# Substitutions in a minibinder against a Lactobacillus iners S1 motif protein

The target is an S1 motif domain-containing protein from Lactobacillus iners, and the sequence used here may be a single domain of it. The binding site consists mainly of its C-terminal helix, rich in leucine and phenylalanine, and the more polar loop leading into that helix.

Target sequence: MKYLVGLRVSAKVDQVIASGIKVILNNGRRGFIHWRDFGPLWDLKKNSFTKGQILRLVIVAINEKGEILLSLNRVNESTLVDPTNPFNKSDDFAGTLKCLLKEAEDLFNQFN

Starting binder sequence: SSYLLRLAARFFRRVEQAQDVFDNERARSKALRSKKLRERQMAQYESDMGKLAIAASKIRGKVEEQKARLAQ

Computed backbone of the complex, before any changes:
């Protein structure tokens, strides 16, 4: 699996430290959320995170050592486009949803 | 039967991808004081995403039944 800037991922909190949050991604790879992602209230917000908690994050950078930097606050930022999400390239999201609804119906019927 | 589980896994991934696009559109719509046309568009998206969530829940139940049968 290739990790790319803009990819949304689920990650598990591994450790909360003064400089941010260490997380583990689905394939066991490590990532980090810098404290500045949480803004001026980081010291208060850090106490709301616990080891094992699952977060939905967006990859914001991958450094030269392959370290993955992530953001919680930017996960819904529309300008940070997920390059692997084919629906971001479509001009017809309404049509995409209708196709998915038909796919759901067909798939459910196959189980029956 | 592993084919059906692979089809279901692909479907769940595609629903998650659609959810991501929807969440981004909802956040942008709130920020931009959107036109009445955007309000109707977002209402339609929200309705369809709700239907997808229900469908995904039903399919997840079938997936669990299939996994139980294959574990026999």
């Amino acid at each position: 699996m290739k990790y790319l800037v803009g990819l949304r991922v689920s990650a598990k909190v591994d450790q909360v430290i003064a400089s941010g949050i260490k997380v583990i991604l689905n394939n066991g790879r490590r990532g980090f959320i810098h404290w500045r992602d949480f803004g001026p209230l980081w010291d208060l917000k850090k106490n709301s995170f616990t080891k094992g908690q699952i977060l939905r994050l967006v990859i914001v950078a991958i450094n030269e050592k392959g370290e993955i930097l992530l953001s919680l606050n930017r996960v819904n930022e529309s300008t940070l486009v997920d390059p692997t999400n084919p629906f971001n390239k479509s001009d017809d999201f309404a049509g995409t949803l209708k196709c998915l609804l038909k796919e759901a119906e067909d798939l459910f019927n196959q189980f029956n | 039967s592993s084919y059906l589980l692979r089809l279901a896994a692909r479907f769940f991934r595609r629903v998650e991808q659609a959810q991501d696009v929807f969440d981004n559109e909802r956040a942008r719509s709130k920020a931009l004081r959107s036109k009445k046309l955007r309000e109707r568009q977002m209402a339609q998206y929200e309705s369809d995403m709700g239907k997808l969530a229900i469908a995904a829940s039903k399919i997840r139940g079938k997936v669990e039944e299939q996994k139980a049968r294959l574990a026999q």

The 72-residue binder meets the site with two helices. Helix 1 runs along the target helix and on to the loop, while helix 2 lies against the target helix from F93 to F111. Nothing here comes from experiment: structures and binding effects alike are computational predictions. Each mutant is compared with the parent sequence, meaning the best design up to that point.

## Mutant 1: L7K/K58W

Judged against the parent sequence, L7K/K58W confers essentially no change in predicted binding. In helix 1, binder L7 rests against target L107, and lysine trades that contact for a hydrogen bond to target Q110. In helix 2, W58 lies on target F108 just as K58 does, while binder K51 loses touch with target L101. The added aromatic ring brings no evident net benefit in this pairing, and the parent sequence stays.

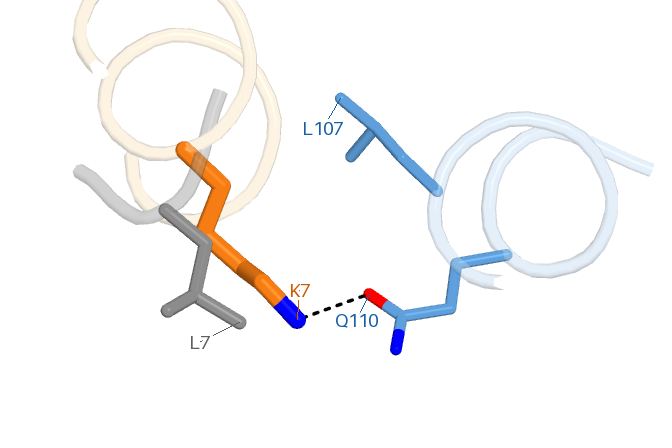
Binder L7K beside target L107 and Q110, with the old side chain in gray, the new one in orange and target residues in blue. Only one of the repeated predictions is pictured each time, with dashes for its possible hydrogen bonds; the text counts only contacts that most of the models share.

## Mutant 2: Q17L/V63Y

If Q17L/V63Y is introduced, the predicted verdict for binding is no real change. Leucine at helix 1 position 17 keeps the packing against target N85, P86 and F87, along with the backbone hydrogen bond to N85. In helix 2, Y63 only grazes target F111, which the smaller valine packs against, and binder R28 gains a contact with target S78. Neither substitution is kept.

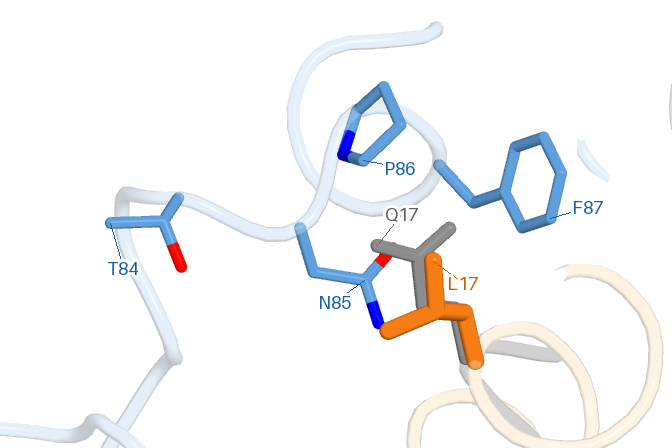
Binder Q17L with target T84, N85, P86 and F87.

## Mutant 3: L7K/R14H

Here L7K/R14H is examined, and modelled binding is largely unaffected. K7 again hydrogen-bonds to target Q110, this time also staying against L107. H14, in helix 1, keeps the arginine's contact with target L100 and adds F87, but the salt bridges from binder R14 and R10 to target E103 both disappear. Those charge pairs appear dispensable, or else the new contacts offset their loss. The parent sequence is unchanged.

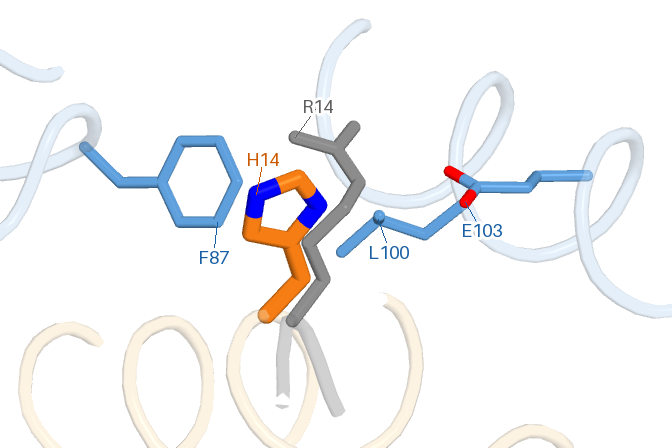
Binder R14H with target F87, L100 and E103.

## Mutant 4: F22H/Q66M

Introduced into the binder, F22H/Q66M compromises predicted affinity. In the parent sequence, F22 meets target F93 at one end of the target helix, and Q66 meets F111 at the other. The mutant cannot be placed reliably on the target, so its contacts are unknown. The smaller, more polar histidine may be a poorer partner for F93, but the two effects cannot be separated. Both substitutions are dropped.

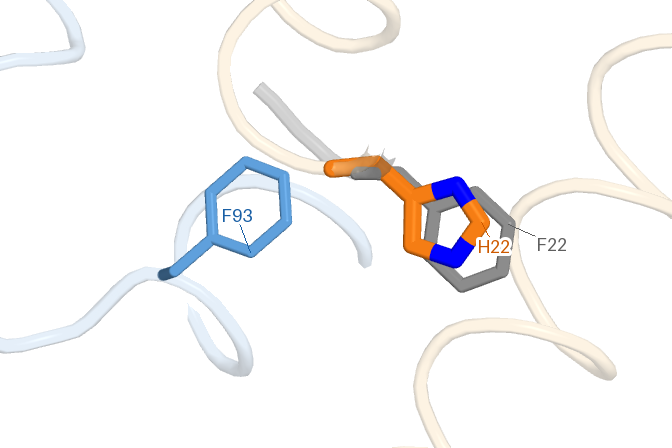
Binder F22H next to target F93.

## Mutant 5: R10E/F11I

The expected effect of R10E/F11I on affinity is detrimental. Binder R10 forms a salt bridge with target E103, and its helix 1 neighbour F11 covers target E103, A104 and L107. No trustworthy model of the mutant complex emerges. Glutamate would put a negative charge near E103, and isoleucine offers less surface than a phenyl ring, so either could contribute. The parent sequence stands.

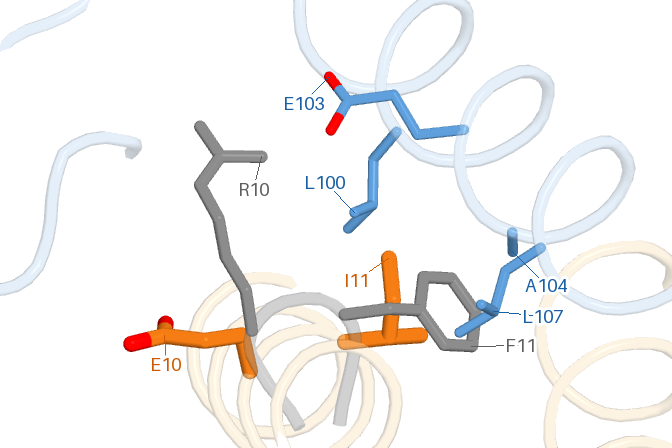
Binder R10E/F11I with target L100, E103, A104 and L107.

## Mutant 6: F11R

F11R is flagged for a large predicted loss of affinity. This single substitution shows that position 11 matters in its own right. The arginine's placement is uncertain, but a likely cause is that a flexible, charged group replaces a flat hydrophobic one over target A104 and L107. Any attraction to nearby target E103 seems not to compensate, and F11 stays.

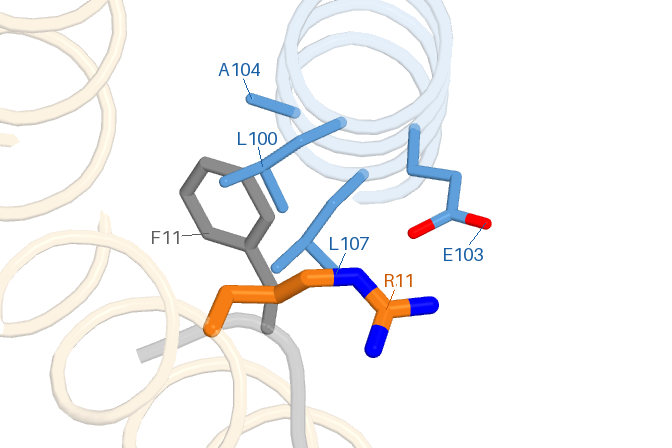
Binder F11R with target L100, E103, A104 and L107.

## Mutant 7: A55L

Compared with the parent sequence, A55L confers diminished predicted binding. Binder A55, in helix 2, makes only a glancing contact with target A104, which can look like room for a larger side chain. The leucine variant, however, yields no dependable bound structure. The helices may sit too close here to accept the bulk, and alanine is retained.

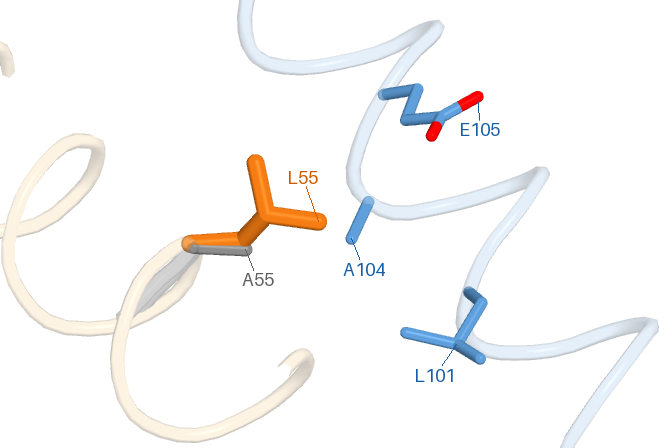
Binder A55L with target L101, A104 and E105.

## Mutant 8: R10K/V21T

With R10K/V21T in place, the computed verdict is about the same binding. K10 makes no lasting target contact, so the salt bridge from this position to E103 goes. Threonine, similar in shape to valine, stays against target F87 and F93 and adds hydrogen bonds to N85 and N88. Binder Q17 also gains hydrogen bonds to target T84, while binder R14 slips off target L100 and binder A18 off F93. Extra hydrogen bonds need not give a net gain, since polar groups must shed water to form them. The pair is not adopted.

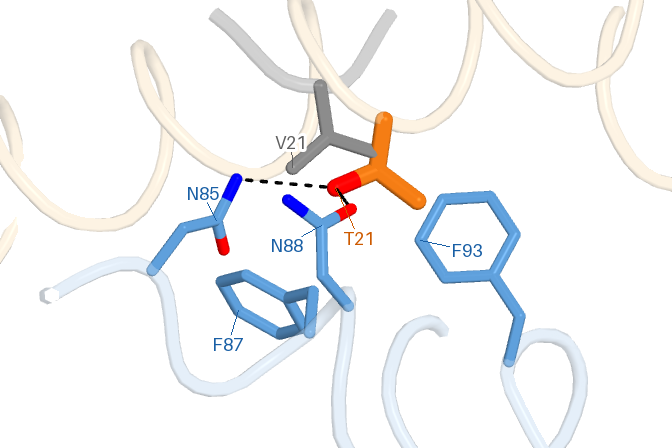
Binder V21T with target N85, F87, N88 and F93.

## Mutant 9: R10Y/K51E

R10Y/K51E is examined here, and predicted binding is diminished. Tyrosine cannot reproduce the salt bridge from binder R10 to target E103. Glutamate reverses the charge of helix 2 residue K51, which leans on target L101. The mutant's position on the target is unresolved. Because mutants 3 and 8 tolerate losing the R10 bridge, the tyrosine's bulk or the new negative charge is a more plausible cause. Both substitutions are discarded.

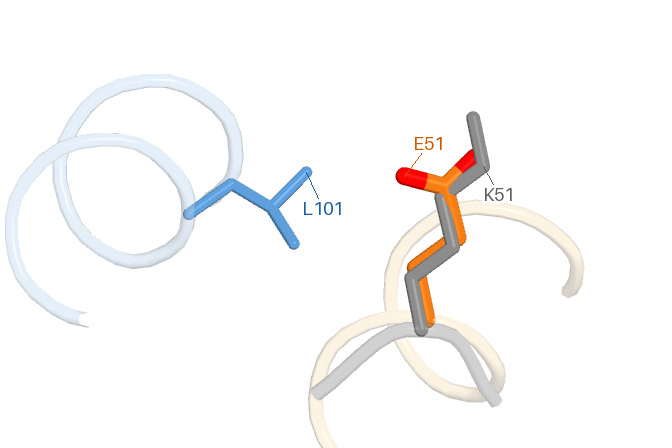
Binder K51E next to target L101.

## Mutant 10: L52Y/A55E

Placed in the binder, L52Y/A55E gives a lower computed affinity. In the parent sequence, L52 sits against target L100 and L101, one helical turn from A55. Both replacements bring larger, more polar groups to this hydrophobic stretch, and no reliable complex is obtained. Crowding would fit the A55L result too, though neither substitution is isolated. The parent sequence is kept.

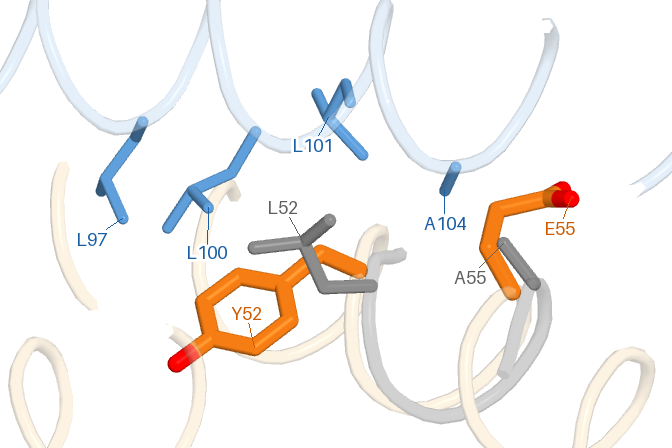
Binder L52Y/A55E with target L97, L100, L101 and A104.

## Mutant 11: R14H/L70E

No appreciable effect on affinity is expected from R14H/L70E. H14 touches target F87 and L100 and replaces the arginine's salt bridge to E103 with a hydrogen bond. Binder position 70, near the end of helix 2, has no stable target contact as either leucine or glutamate. Histidine again looks like an adequate stand-in at 14, but the pair is not carried forward.

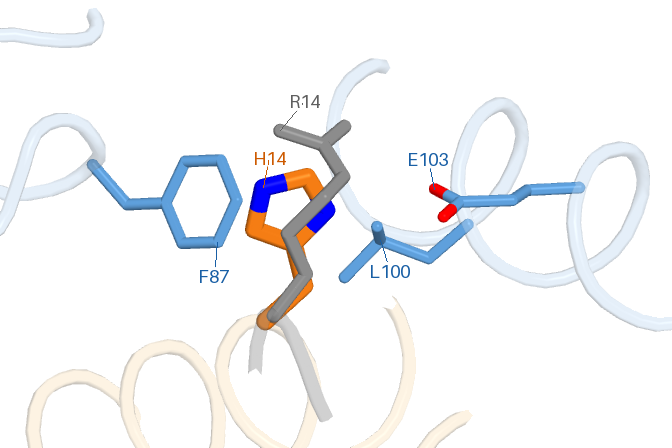
Binder R14H among target F87, L100 and E103.

## Mutant 12: N24R

N24R is flagged for a large predicted gain in affinity. Binder N24, in helix 1, touches only target S78. Arginine keeps that contact, reaches target N76 and hydrogen-bonds to N88. Nearby, binder E16 meets target R56, binder A27 meets N76, and binder Q17 hydrogen-bonds to the backbone of T84, although binder V63 loses target F111. The long polar side chain seems to help helix 1 settle against the target loop. This mutant becomes the parent sequence.

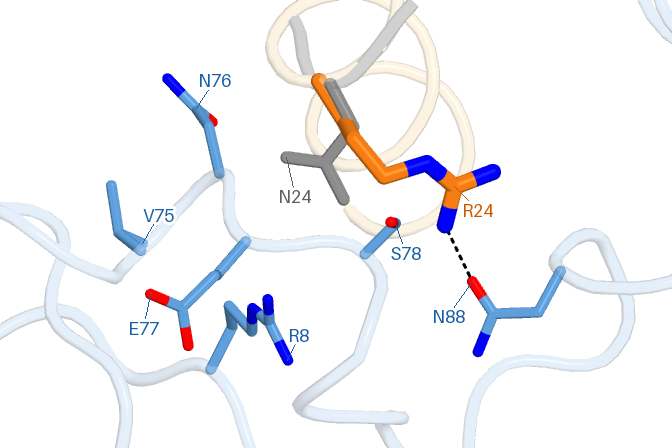
Binder N24R with target residues including N76, S78 and N88.

## Mutant 13: F22Q

Judged against the new parent sequence, F22Q confers greatly diminished predicted binding. Glutamine still touches target F93, but the contacts from binder E16 to target R56 and from binder R24 to target N76 are lost. An amide is probably a poor replacement for a hydrophobic ring against F93, a reading that also fits the F22H-containing mutant. F22 is retained.

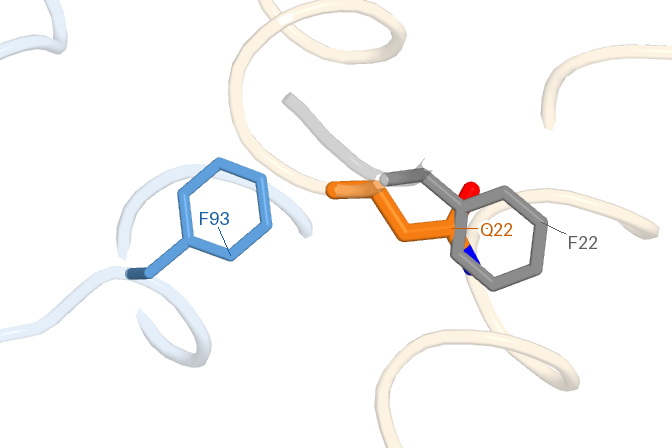
Binder F22Q next to target F93.

## Mutant 14: S29G/S57A

If S29G/S57A is introduced, the predicted verdict is improvement. Neither binder position, 29 in helix 1 or 57 in helix 2, holds a contact with the target before or after, so the interface does not explain the gain. Alanine generally favors a helix more than serine does, but neither substitution can be credited alone. Both join N24R in the parent sequence.

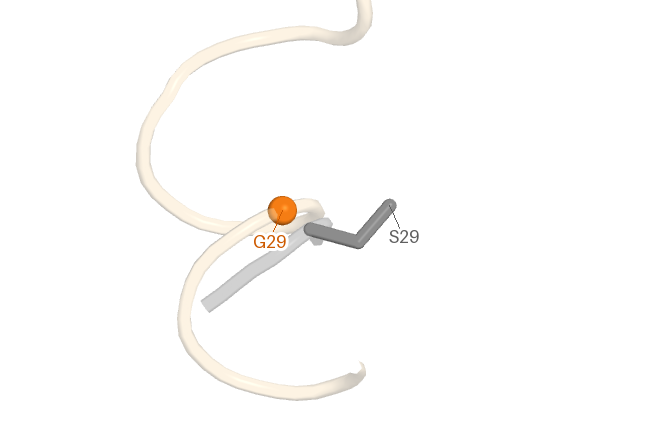
Binder S29G, with no target residue near enough to be drawn.

## Mutant 15: Q17L/L52Y

Here Q17L/L52Y is examined, and modelled binding is sharply diminished. L17 stays on the target loop but loses the glutamine's hydrogen bond to the T84 backbone. Y52 scarcely reaches target L101, whereas leucine packs against both L100 and L101. Binder A18 and V21 also come away from target F93.

Tyrosine is the likelier culprit, since both mutants containing it lose ground and Q17L is tolerated in mutant 2. That earlier parent sequence has no T84 hydrogen bond to lose, however, so Q17L may now carry a cost too. Neither is kept.

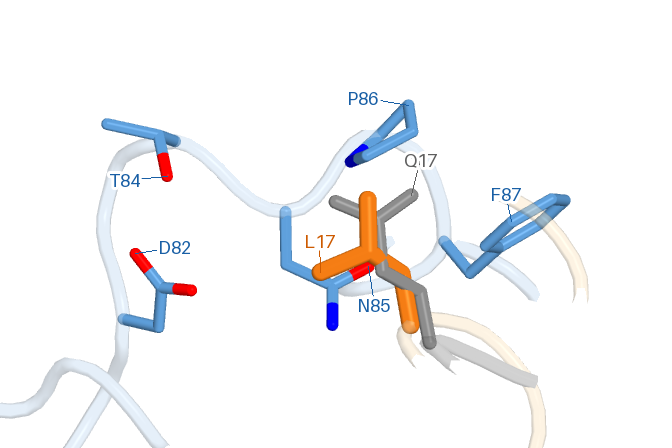
Binder Q17L with target D82, T84, N85, P86 and F87.

## Mutant 16: L52I

Introduced into the binder, L52I leaves predicted affinity about the same. Isoleucine holds on to target L100 and L101 and adds L97. Elsewhere, binder F11 gains target L100 and binder A18 loses F93. Position 52 seems to accept a differently branched aliphatic side chain of the same size. The parent sequence keeps leucine.

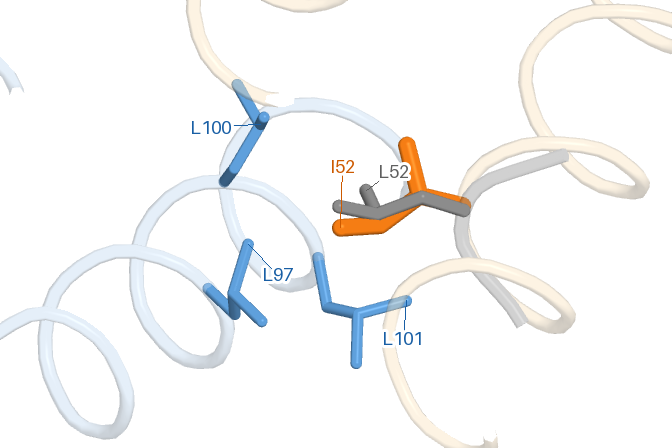
Binder L52I with target L97, L100 and L101.

## Mutant 17: L4M/K58F

The computed effect of L4M/K58F on affinity is detrimental. M4, at the start of helix 1, touches target Q110 and F111 as leucine does, and F58 takes over the lysine's contact with target F108. With the same partners throughout, the contacts do not account for the loss. As in mutant 1, a pair that puts a ring at 58 brings no advantage, and it is dropped.

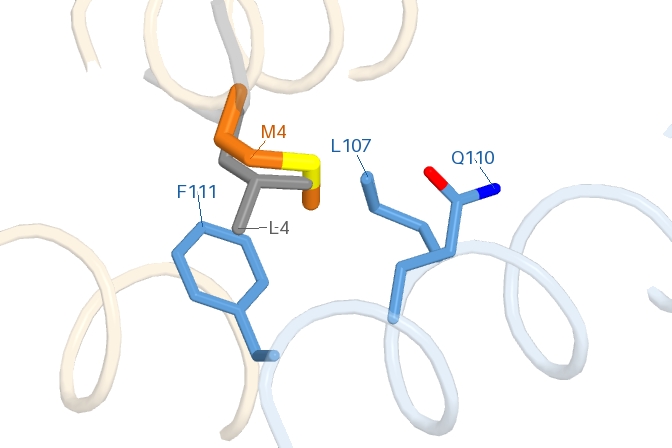
Binder L4M with target L107, Q110 and F111.

## Mutant 18: R14H/R33K

R14H/R33K is flagged for a predicted affinity gain. In this parent sequence R14 already touches target F87 and L100. Histidine keeps both and exchanges the E103 salt bridge for a hydrogen bond. Binder position 33 lies in a loop and has no persistent target contact either way. Since the earlier pairs containing R14H are neutral, the gain could come from R33K, the changed background or the combination. Both substitutions are carried forward.

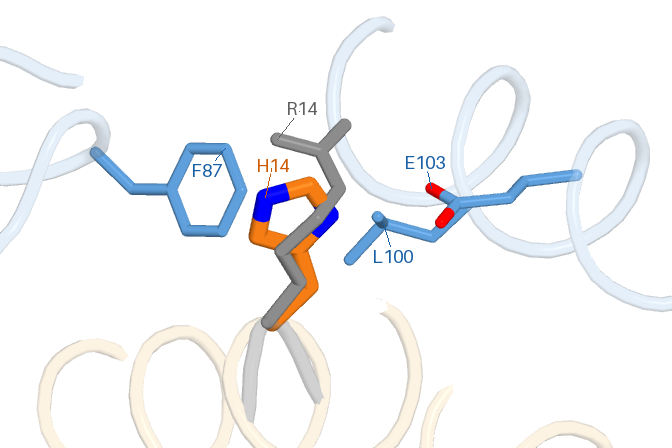
Binder R14H beside target F87, L100 and E103.

## The best design and what the target wants

The best design is mutant 18, which carries R14H/N24R/S29G/R33K/S57A. It is predicted to bind far better than the starting design, and its interface is modelled with confidence.

Final binder sequence: SSYLLRLAARFFRHVEQAQDVFDRERARGKALKSKKLRERQMAQYESDMGKLAIAAAKIRGKVEEQKARLAQ

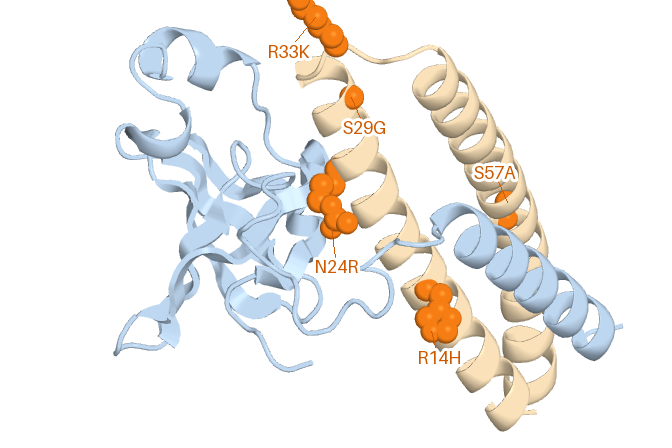
The final complex, with the target in pale blue, the binder in pale orange and side chains that differ from the start as orange spheres.

The predictions favor a binder that covers the target helix with well-fitted hydrophobic side chains. The clearest cases are phenylalanine at binder 11, over target A104 and L107, and at 22, against target F93. Position 52 suits leucine or isoleucine against target L100 and L101, and 55 fares best as a small alanine. Binder Y45, M49 and I59 extend this surface and binder D48 pairs with target K98, though none of these is varied.

At the target loop, the predictions favor a long polar side chain, arginine, at binder 24. Its exact partners are less certain, as the final model retains only S78. Around it, binder Q17 hydrogen-bonds to target T84 and N85, and binder E16 and D20 form salt bridges with target R56. Position 14 accepts histidine or arginine, and salt bridges to target E103 appear optional. Positions away from the interface can matter as well.

The predictions argue against arginine at 11 and polar replacements at 22. They also disfavor added bulk at 55 and, on the evidence of paired substitutions, tyrosine at 52. Mutants with new aromatic rings at 58 or 63 show no predicted benefit, even though those positions face target phenylalanines.